Q: The target is the phenylalanine--tRNA ligase beta subunit from Salmonella enterica I.

Target sequence: MVVRWCLNWNGISSQTVSCRRRGEISRFPANRRDIAVVVAENVPAADILSECKKVGVNQVVGVNLFDVYRGKGVAEGYKSLAISLILQDTNRTLEEEEIAATVAKCVEALKERFQASLRD

Starting minibinder sequence: SEEEFKRIVETQLGVAAELAKDYKDNPEVMKIIDAFVDADEEAGSLEELEEKYLEILGIAEDLSEEAEEMAYNFKYNFYRLQQ

The two are predicted to dock like this:
């Protein structure tokens, strides 16, 4: 566990409601990037979330599963996991290239460890 | 809207079912997952659901860091799904 979430996230203008700092507080914007990965049914969603947090330890401050899909476009025996990555740096505003690189690193780790494939 | 509310509830229940598979041996996290499932099934509106979610977060803060992290997953998604 690393950092408590802000409880009242509404797009760009985040507010902290009952949120208490654990570790360092960042004054810099948080960024959200959504990914969808397809994995075999027997891959625990918790392991997927944990891997993203581990790979992005200095910049990924939250990883949330927000949808599970098994319909059209997903092969039998597989599931699509929709995941929000929340990126923030304590010391600076993250630039787009850095955010994209961190997201790509998470995706590559999921591909290597879980044979995940990126959906859309 | 009522359609938005039902869509959010259905999505959150699907997420809860998936995560429950992974935490079946963690009673503190499962207590939180079950509480969110109960809230999703009992609430009649987004406002009522939000109130229930805030109560569950308070409980989770007193249980463990992992339980609190689980509660934040559902709370964050609640607002994300409204966008």
């Amino acid at each position: 566990m690393v950092v408590r979430w802000c409880l009242n996230w509404n797009g760009i203008s985040s507010q902290t409601v009952s949120c208490r700092r654990r570790g360092e507080i960042s004054r810099f914007p948080a960024n959200r990037r959504d990914i969808a990965v397809v994995v075999a049914e027997n891959v625990p969603a918790a392991d997927i979330l944990s891997e993203c947090k581990k790979v992005g330890v200095n910049q990924v401050v939250g990883v949330n599963l927000f949808d599970v899909y098994r319909g059209k476009g997903v092969a039998e025996g597989y599931k699509s996991l929709a995941i929000s990555l929340i990126l923030q740096d304590t010391n600076r505003t993250l630039e787009e290239e850095e955010i994209a690189a961190t997201v790509a690193k998470c995706v590559e780790a999921l591909k290597e460890r879980f044979q995940a494939s990126l959906r859309d | 809207s009522e359609e938005e509310f039902k869509r959010i509830v259905e999505t959150q229940l699907g997420v809860a079912a998936e995560l429950a598979k992974d935490y079946k041996d963690n009673p503190e996290v499962m207590k939180i997952i079950d509480a969110f499932v109960d809230a999703d099934e009992e609430a009649g509106s987004l406002e009522e659901l939000e109130e229930k979610y805030l109560e569950i977060l308070g409980i989770a803060e007193d249980l463990s860091e992992e339980a609190e992290e689980m509660a934040y997953n559902f709370k964050y998604n609640f607002y994300r799904l409204q966008q």

A: Every structure and outcome here comes from comparing computed models of the complex, not from measurement.

Q: Would swapping the starting design for its R80Q variant improve our hit against the target?

A: No, it is predicted to be a lateral change. In binder helix 4, Arg80 forms a salt bridge with target Asp34 and lies against Phe66, but also sits beside the target's positive Arg32. Gln80 stays against Arg32 and hydrogen bonds to target Ser84, while binder Glu68 loses its salt bridge to target Arg4. Relief from repulsion may offset the losses. The starting design remains the parent, the design on which the next round builds.

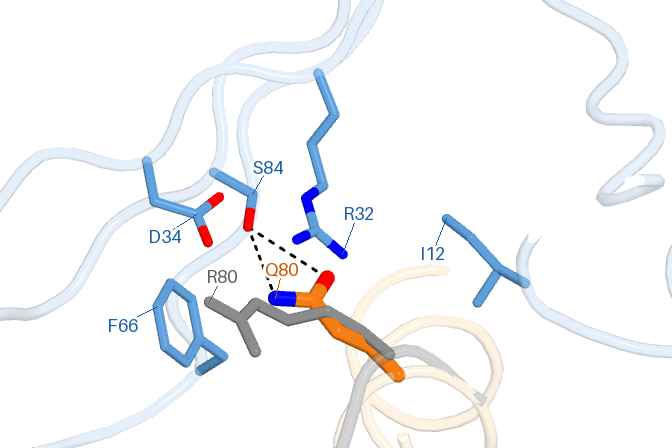
R80Q is shown near target Arg32, Asp34, Phe66 and Ser84, with the old side chain gray, the new one orange and target residues blue. Here and below, any dashes link polar atoms that lie close in one sampled model; some don't hold up in repeat predictions, and the text doesn't count them.

Q: How would you characterise the binding outcome of Y76I with L81D?

A: Severely impaired, in the prediction. In helix 4, the parent's Tyr76 nestles among target Trp9, Arg32, Asn64 and Ile86, while its Leu81 only grazes target Phe66. The variant cannot be placed reliably on the target, so there are no new contacts to interpret, and neither replacement can be singled out.

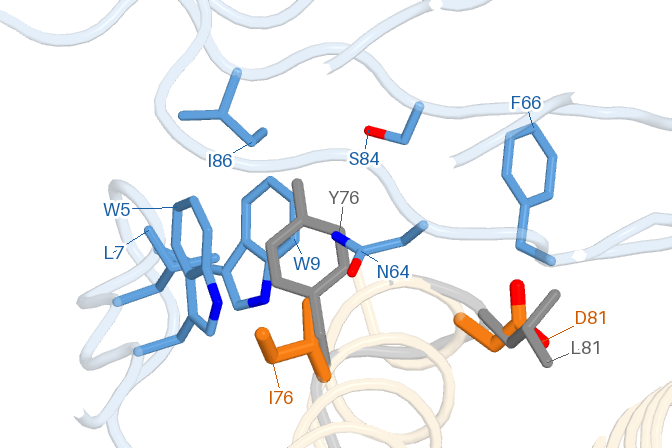
Y76I and L81D are shown with target Trp9, Asn64, Phe66 and Ile86.

Q: Suppose someone swaps in G14W and N77W. Is that an upgrade for binding?

A: No, a predicted downgrade. Binder Asn77 hydrogen bonds to the backbone of target Leu65 and rests on Phe66, whereas Trp77 finds no lasting partner. In helix 1, the new Trp14 merely brushes target Val68 and Arg70. Losing the backbone bond is a plausible cause, though both bulky rings arrive together and the binder shifts.

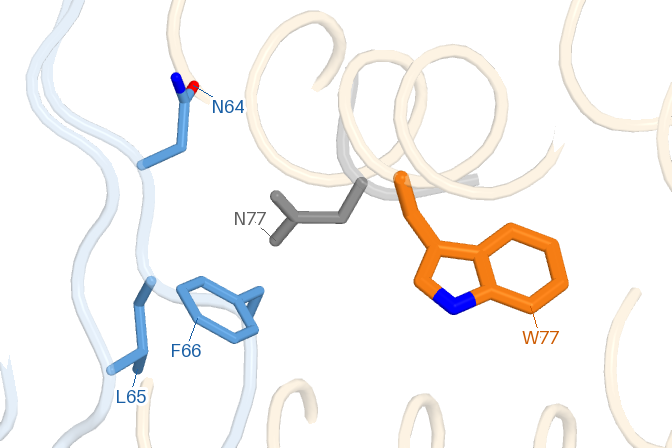
N77W is shown with target Asn64, Leu65 and Phe66.

Q: Consider T11M with Y76D. Does the pair raise, lower or preserve binding?

A: It raises predicted binding, and this variant becomes the parent. In helix 1, Met11 lies against target Asp67, as threonine does. Binder Asp76 trades the tyrosine's broad packing for a salt bridge with target Arg32, a natural partner for an acid. The binder resettles, with its Asn73 and Asn77 gaining hydrogen bonds to target Asn64, although Asn73 lets go of the target's Leu65 backbone. This round alone cannot divide the credit.

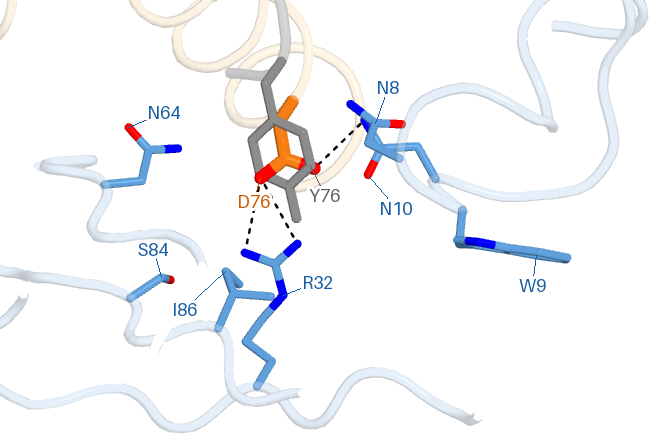
Y76D is shown with target Trp9, Arg32, Asn64 and Ile86.

Q: Would K75M disrupt binding to the target?

A: No, modelled binding looks undisturbed. Lys75 in helix 4 has no regular partner, and methionine only skims target Trp9 and Val17. Binder Tyr79 settles against target Trp9 and Ile12, and binder Asp76 hydrogen bonds to target Asn64, but these additions bring no clear benefit. The parent keeps Lys75.

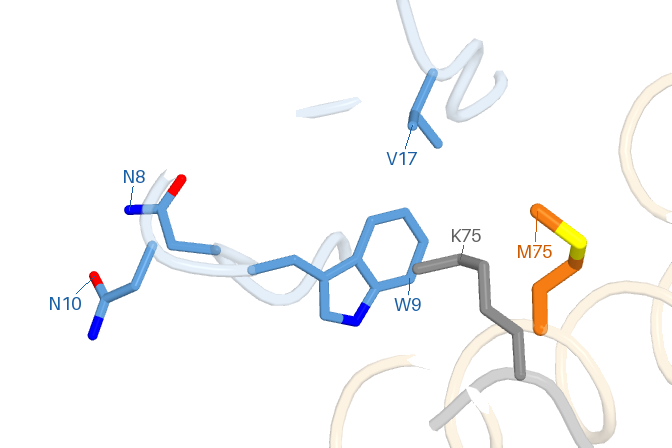
K75M is shown with target Trp9 and Val17.

Q: Would trading the parent for the D76E variant improve our hit?

A: No, the prediction is a sideways move, so Asp76 stays. The longer glutamate loses the salt bridge to target Arg32, while binder Arg80 gains a hydrogen bond to target Ser84. Either that compensates, or the bridge matters little.

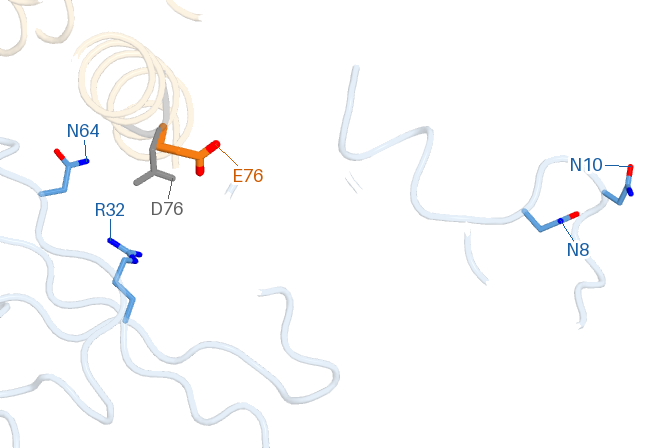
D76E is shown with target Arg32 and Asn64.

Q: Characterise the binding outcome of E68K with Y79M.

A: Computed binding is essentially unchanged, and neither is kept. In helix 4, the parent's Glu68 pairs with target Arg22, and reversing its charge removes that salt bridge. Binder position 79 has no persistent contact as either tyrosine or methionine. The bridge appears dispensable.

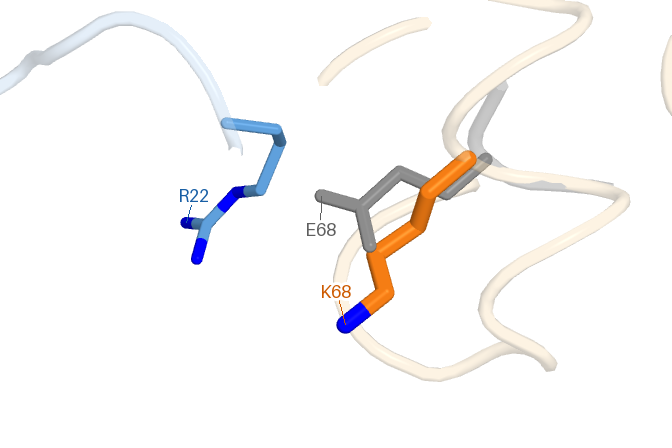
E68K is shown with target Arg22.

Q: Suppose E69D goes in. Would that be an upgrade?

A: Yes, a predicted upgrade, and it joins T11M and Y76D in the parent. Both acids at this helix 4 position form a salt bridge with target Lys53, but aspartate is one carbon shorter. The binder shifts: its Asn73 regains the hydrogen bond to the target's Leu65 backbone, and its Asp76 bonds to target Asn64, while some other contacts lapse. The shorter link may seat the helix better against this target strand.

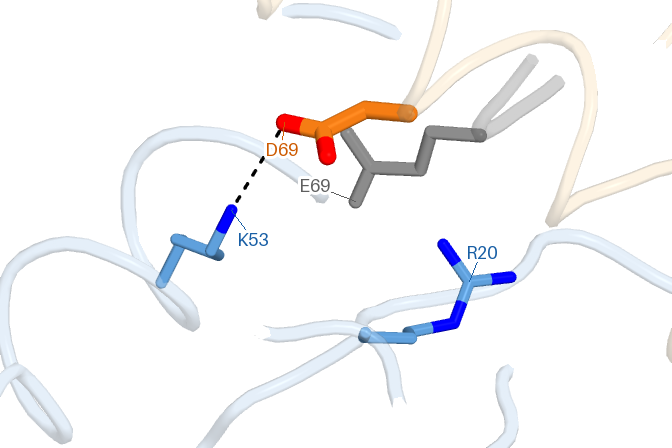
E69D is shown with target Arg20 and Lys53.

Q: Consider D62K. Does it raise, lower or preserve binding?

A: It preserves predicted binding. Binder position 62, in helix 3, makes no sustained contact with either side chain, which probably explains why charge reversal is tolerated even as the binder moves. The parent stands.

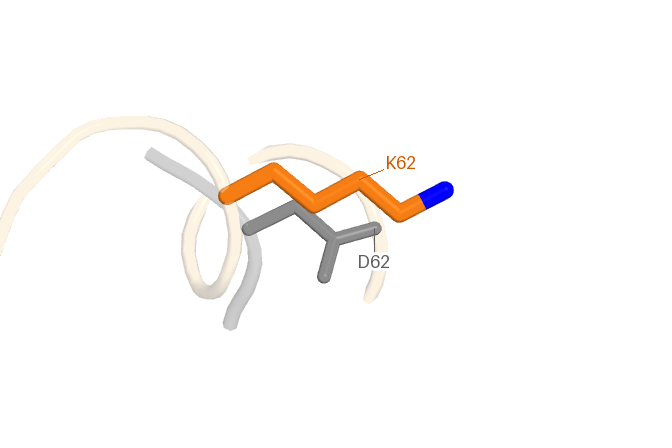
D62K is shown, with no target residue near enough to draw.

Q: Would E65D disrupt binding?

A: No, binding is expected to hold about level. Glu65, early in helix 4, leans on target Arg22, and aspartate does likewise with the same charge. The parent retains glutamate.

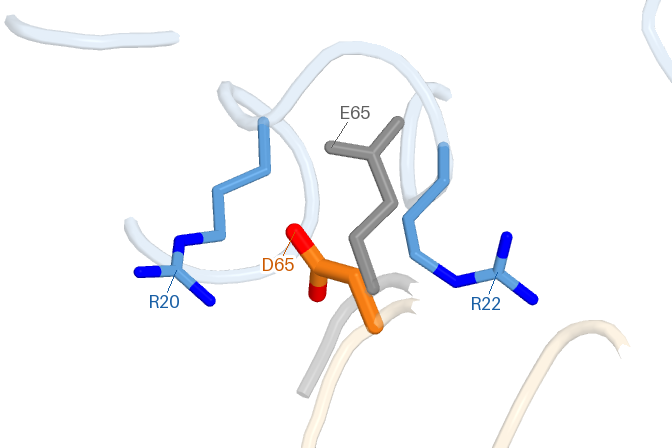
E65D is shown with target Arg20 and Arg22.

Q: Would a variant carrying D76L and N77F improve on the parent?

A: No, it is a predicted setback. Binder Leu76 fits against target Gly62, Asn64 and Ile86, but its side chain cannot reproduce aspartate's hydrogen bond to Asn64. Binder Phe77 gives up the bond to the target's Leu65 backbone and makes only glancing contact. This strand seems to prefer polar partners, though the two replacements are not separated.

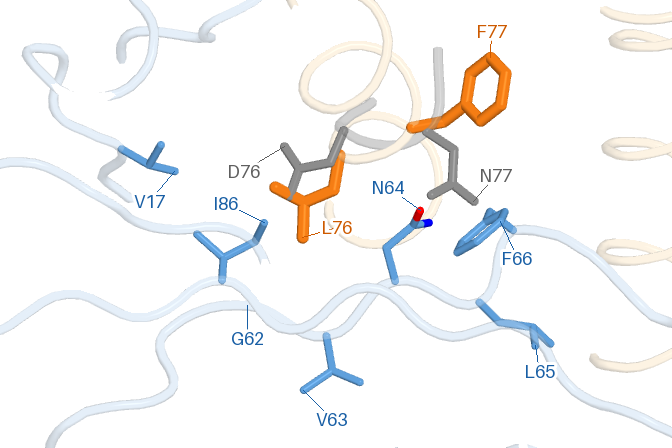
D76L and N77F are shown with target Gly62, Asn64, Leu65, Phe66 and Ile86.

Q: What is the binding outcome of G14I?

A: About unchanged in the model, so it is not adopted. Gly14 in helix 1 has no stable contact, and isoleucine only just reaches target Val68, apparently too lightly to matter.

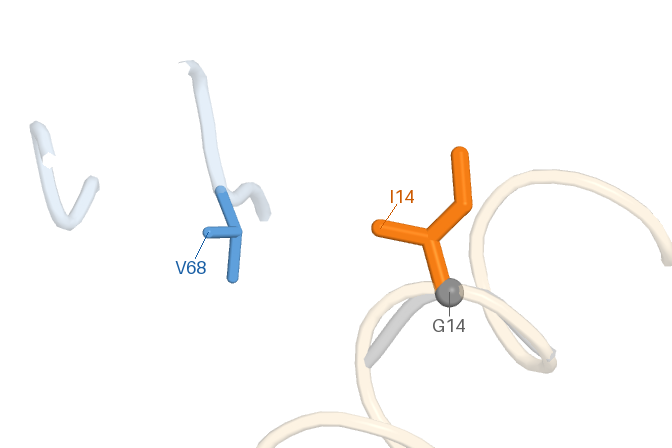
G14I is shown with target Val68, the old binder laid onto the new pose.

Q: Suppose someone combines G14I and E65D. Is that an upgrade?

A: No, more of a wash by prediction. Binder Ile14 now sits against target Val68, and binder Asp65 forms a salt bridge with target Arg22. Binder Glu68 loses its own bridge to that arginine, so one acid may simply be standing in for another. The parent is unchanged.

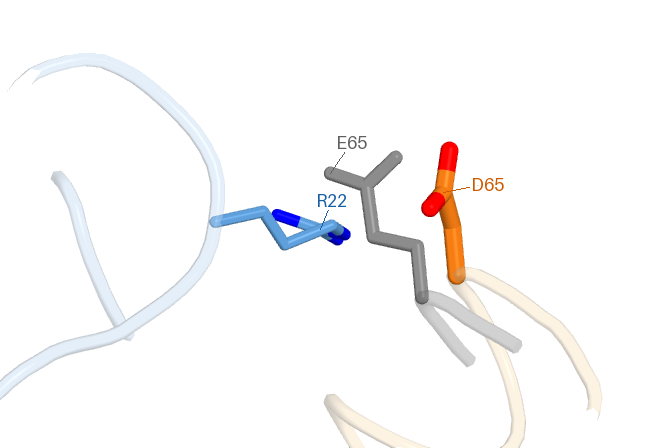
E65D is shown with target Arg22.

Q: Consider M11T with E65D. Does binding rise, fall or hold?

A: It is predicted to fall. Binder Thr11 still touches target Asp67, but in the shifted complex binder Asp65 leaves target Arg22, and binder Glu68 loses its bridge there. Since E65D alone is neutral in this parent, the loss points to removing Met11. Its longer, flexible side chain may seat helix 1 better, although its contacts do not show why.

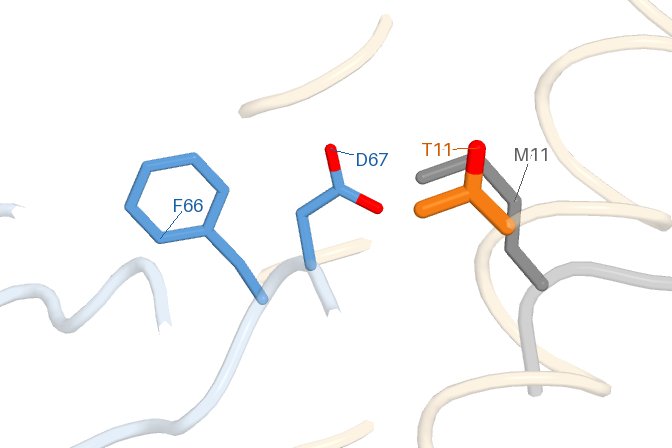
M11T is shown with target Phe66 and Asp67.

Q: Would N73V disrupt binding?

A: Yes, modelled binding is badly disrupted. Asn73 in helix 4 rests on target Asn64 and hydrogen bonds to the Leu65 backbone. Valine's nonpolar side chain cannot make that bond and scarcely reaches either residue. The binder moves, separating its Asp69 from target Lys53 and its Tyr23 from target Ala46, which suggests that Asn73 positions the wider interface.

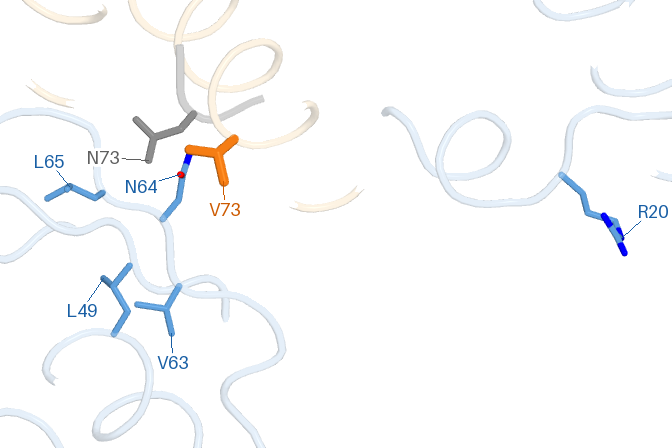
N73V is shown with target Leu49, Asn64 and Leu65.

Q: Would exchanging the parent for a variant with N73W and Q83N improve our hit?

A: No, the prediction is a large setback. No trustworthy arrangement of the complex emerges, so the new contacts are unknown. The parent's terminal Gln83 only brushes target Arg32, making the loss of binder Asn73 the likelier cause, in line with N73V, though this pair does not isolate it.

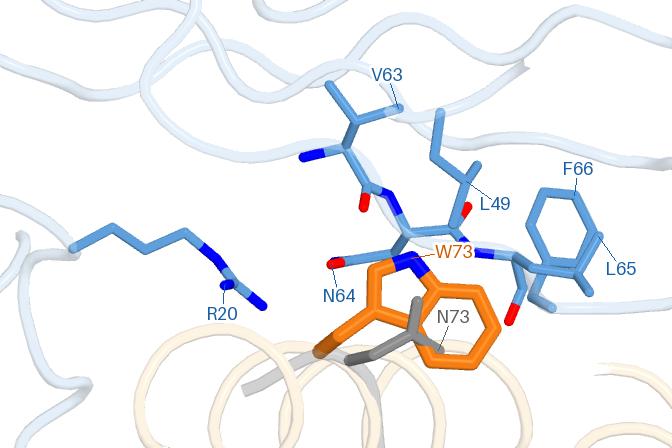
N73W is shown with target Asn64, Leu65 and Phe66, the variant laid onto the parent's pose.

Q: Characterise the binding outcome of M11N with N77F.

A: Predicted binding is impaired. Binder Asn11 exchanges methionine's contact with target Asp67 for a hydrogen bond to the Phe66 backbone. Binder Phe77 loses asparagine's hold on target Leu65 and Phe66. Earlier rounds cast suspicion on both positions, so either replacement could be responsible.

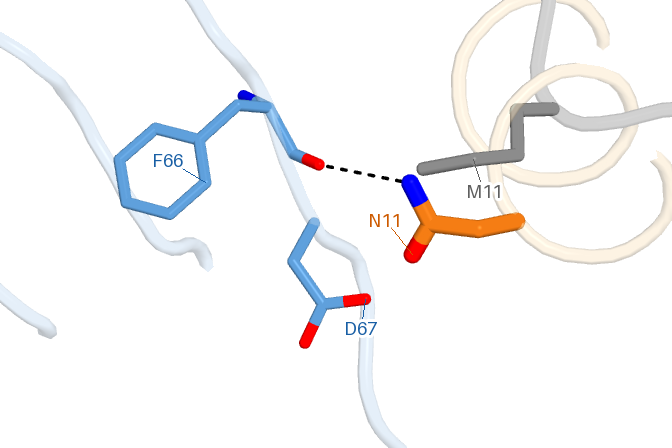
M11N is shown with target Phe66 and Asp67.

Q: Which design comes out best overall?

A: The parent carrying T11M, E69D and Y76D. It is predicted to bind better than the starting design, and its interface is modelled with confidence.

Its sequence: SEEEFKRIVEMQLGVAAELAKDYKDNPEVMKIIDAFVDADEEAGSLEELEEKYLEILGIAEDLSEEAEDMAYNFKDNFYRLQQ

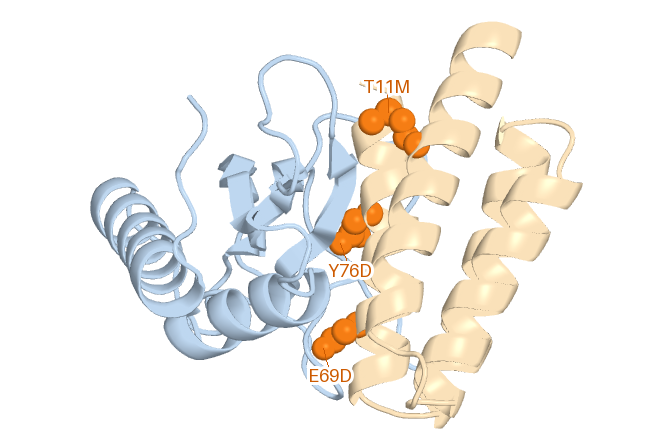
The whole final complex is shown with the target pale blue, the binder pale orange and the T11M, E69D and Y76D side chains as orange spheres.

Q: What does this target want from a binder?

A: The predictions favor small polar side chains on helix 4, facing the target strand at Asn64, Leu65 and Phe66. Binder Asn73 has the strongest support, with its hydrogen bond to the Leu65 backbone. Binder Asn77 and Asp76 bond to the same strand, although the case for them rests on paired replacements, and glutamate is tolerated at 76. At binder position 69, the shorter acid is preferred opposite target Lys53.

On helix 1, the predictions favor methionine over threonine at 11. Binder Val15 and Leu19 cover target Leu65, binder Glu18 and Lys21 meet opposite charges, and binder Asp22 bonds to the backbone of target Ala45 and Ala46, though no round tests these contacts.

The replacements at binder positions 62, 65, 68, 75, 79 and 80, like isoleucine at 14, make little predicted difference. The main thing to avoid is trading the hydrogen bonding asparagines at 73 and 77 for hydrophobic or bulky side chains: every variant that does so is predicted to bind worse.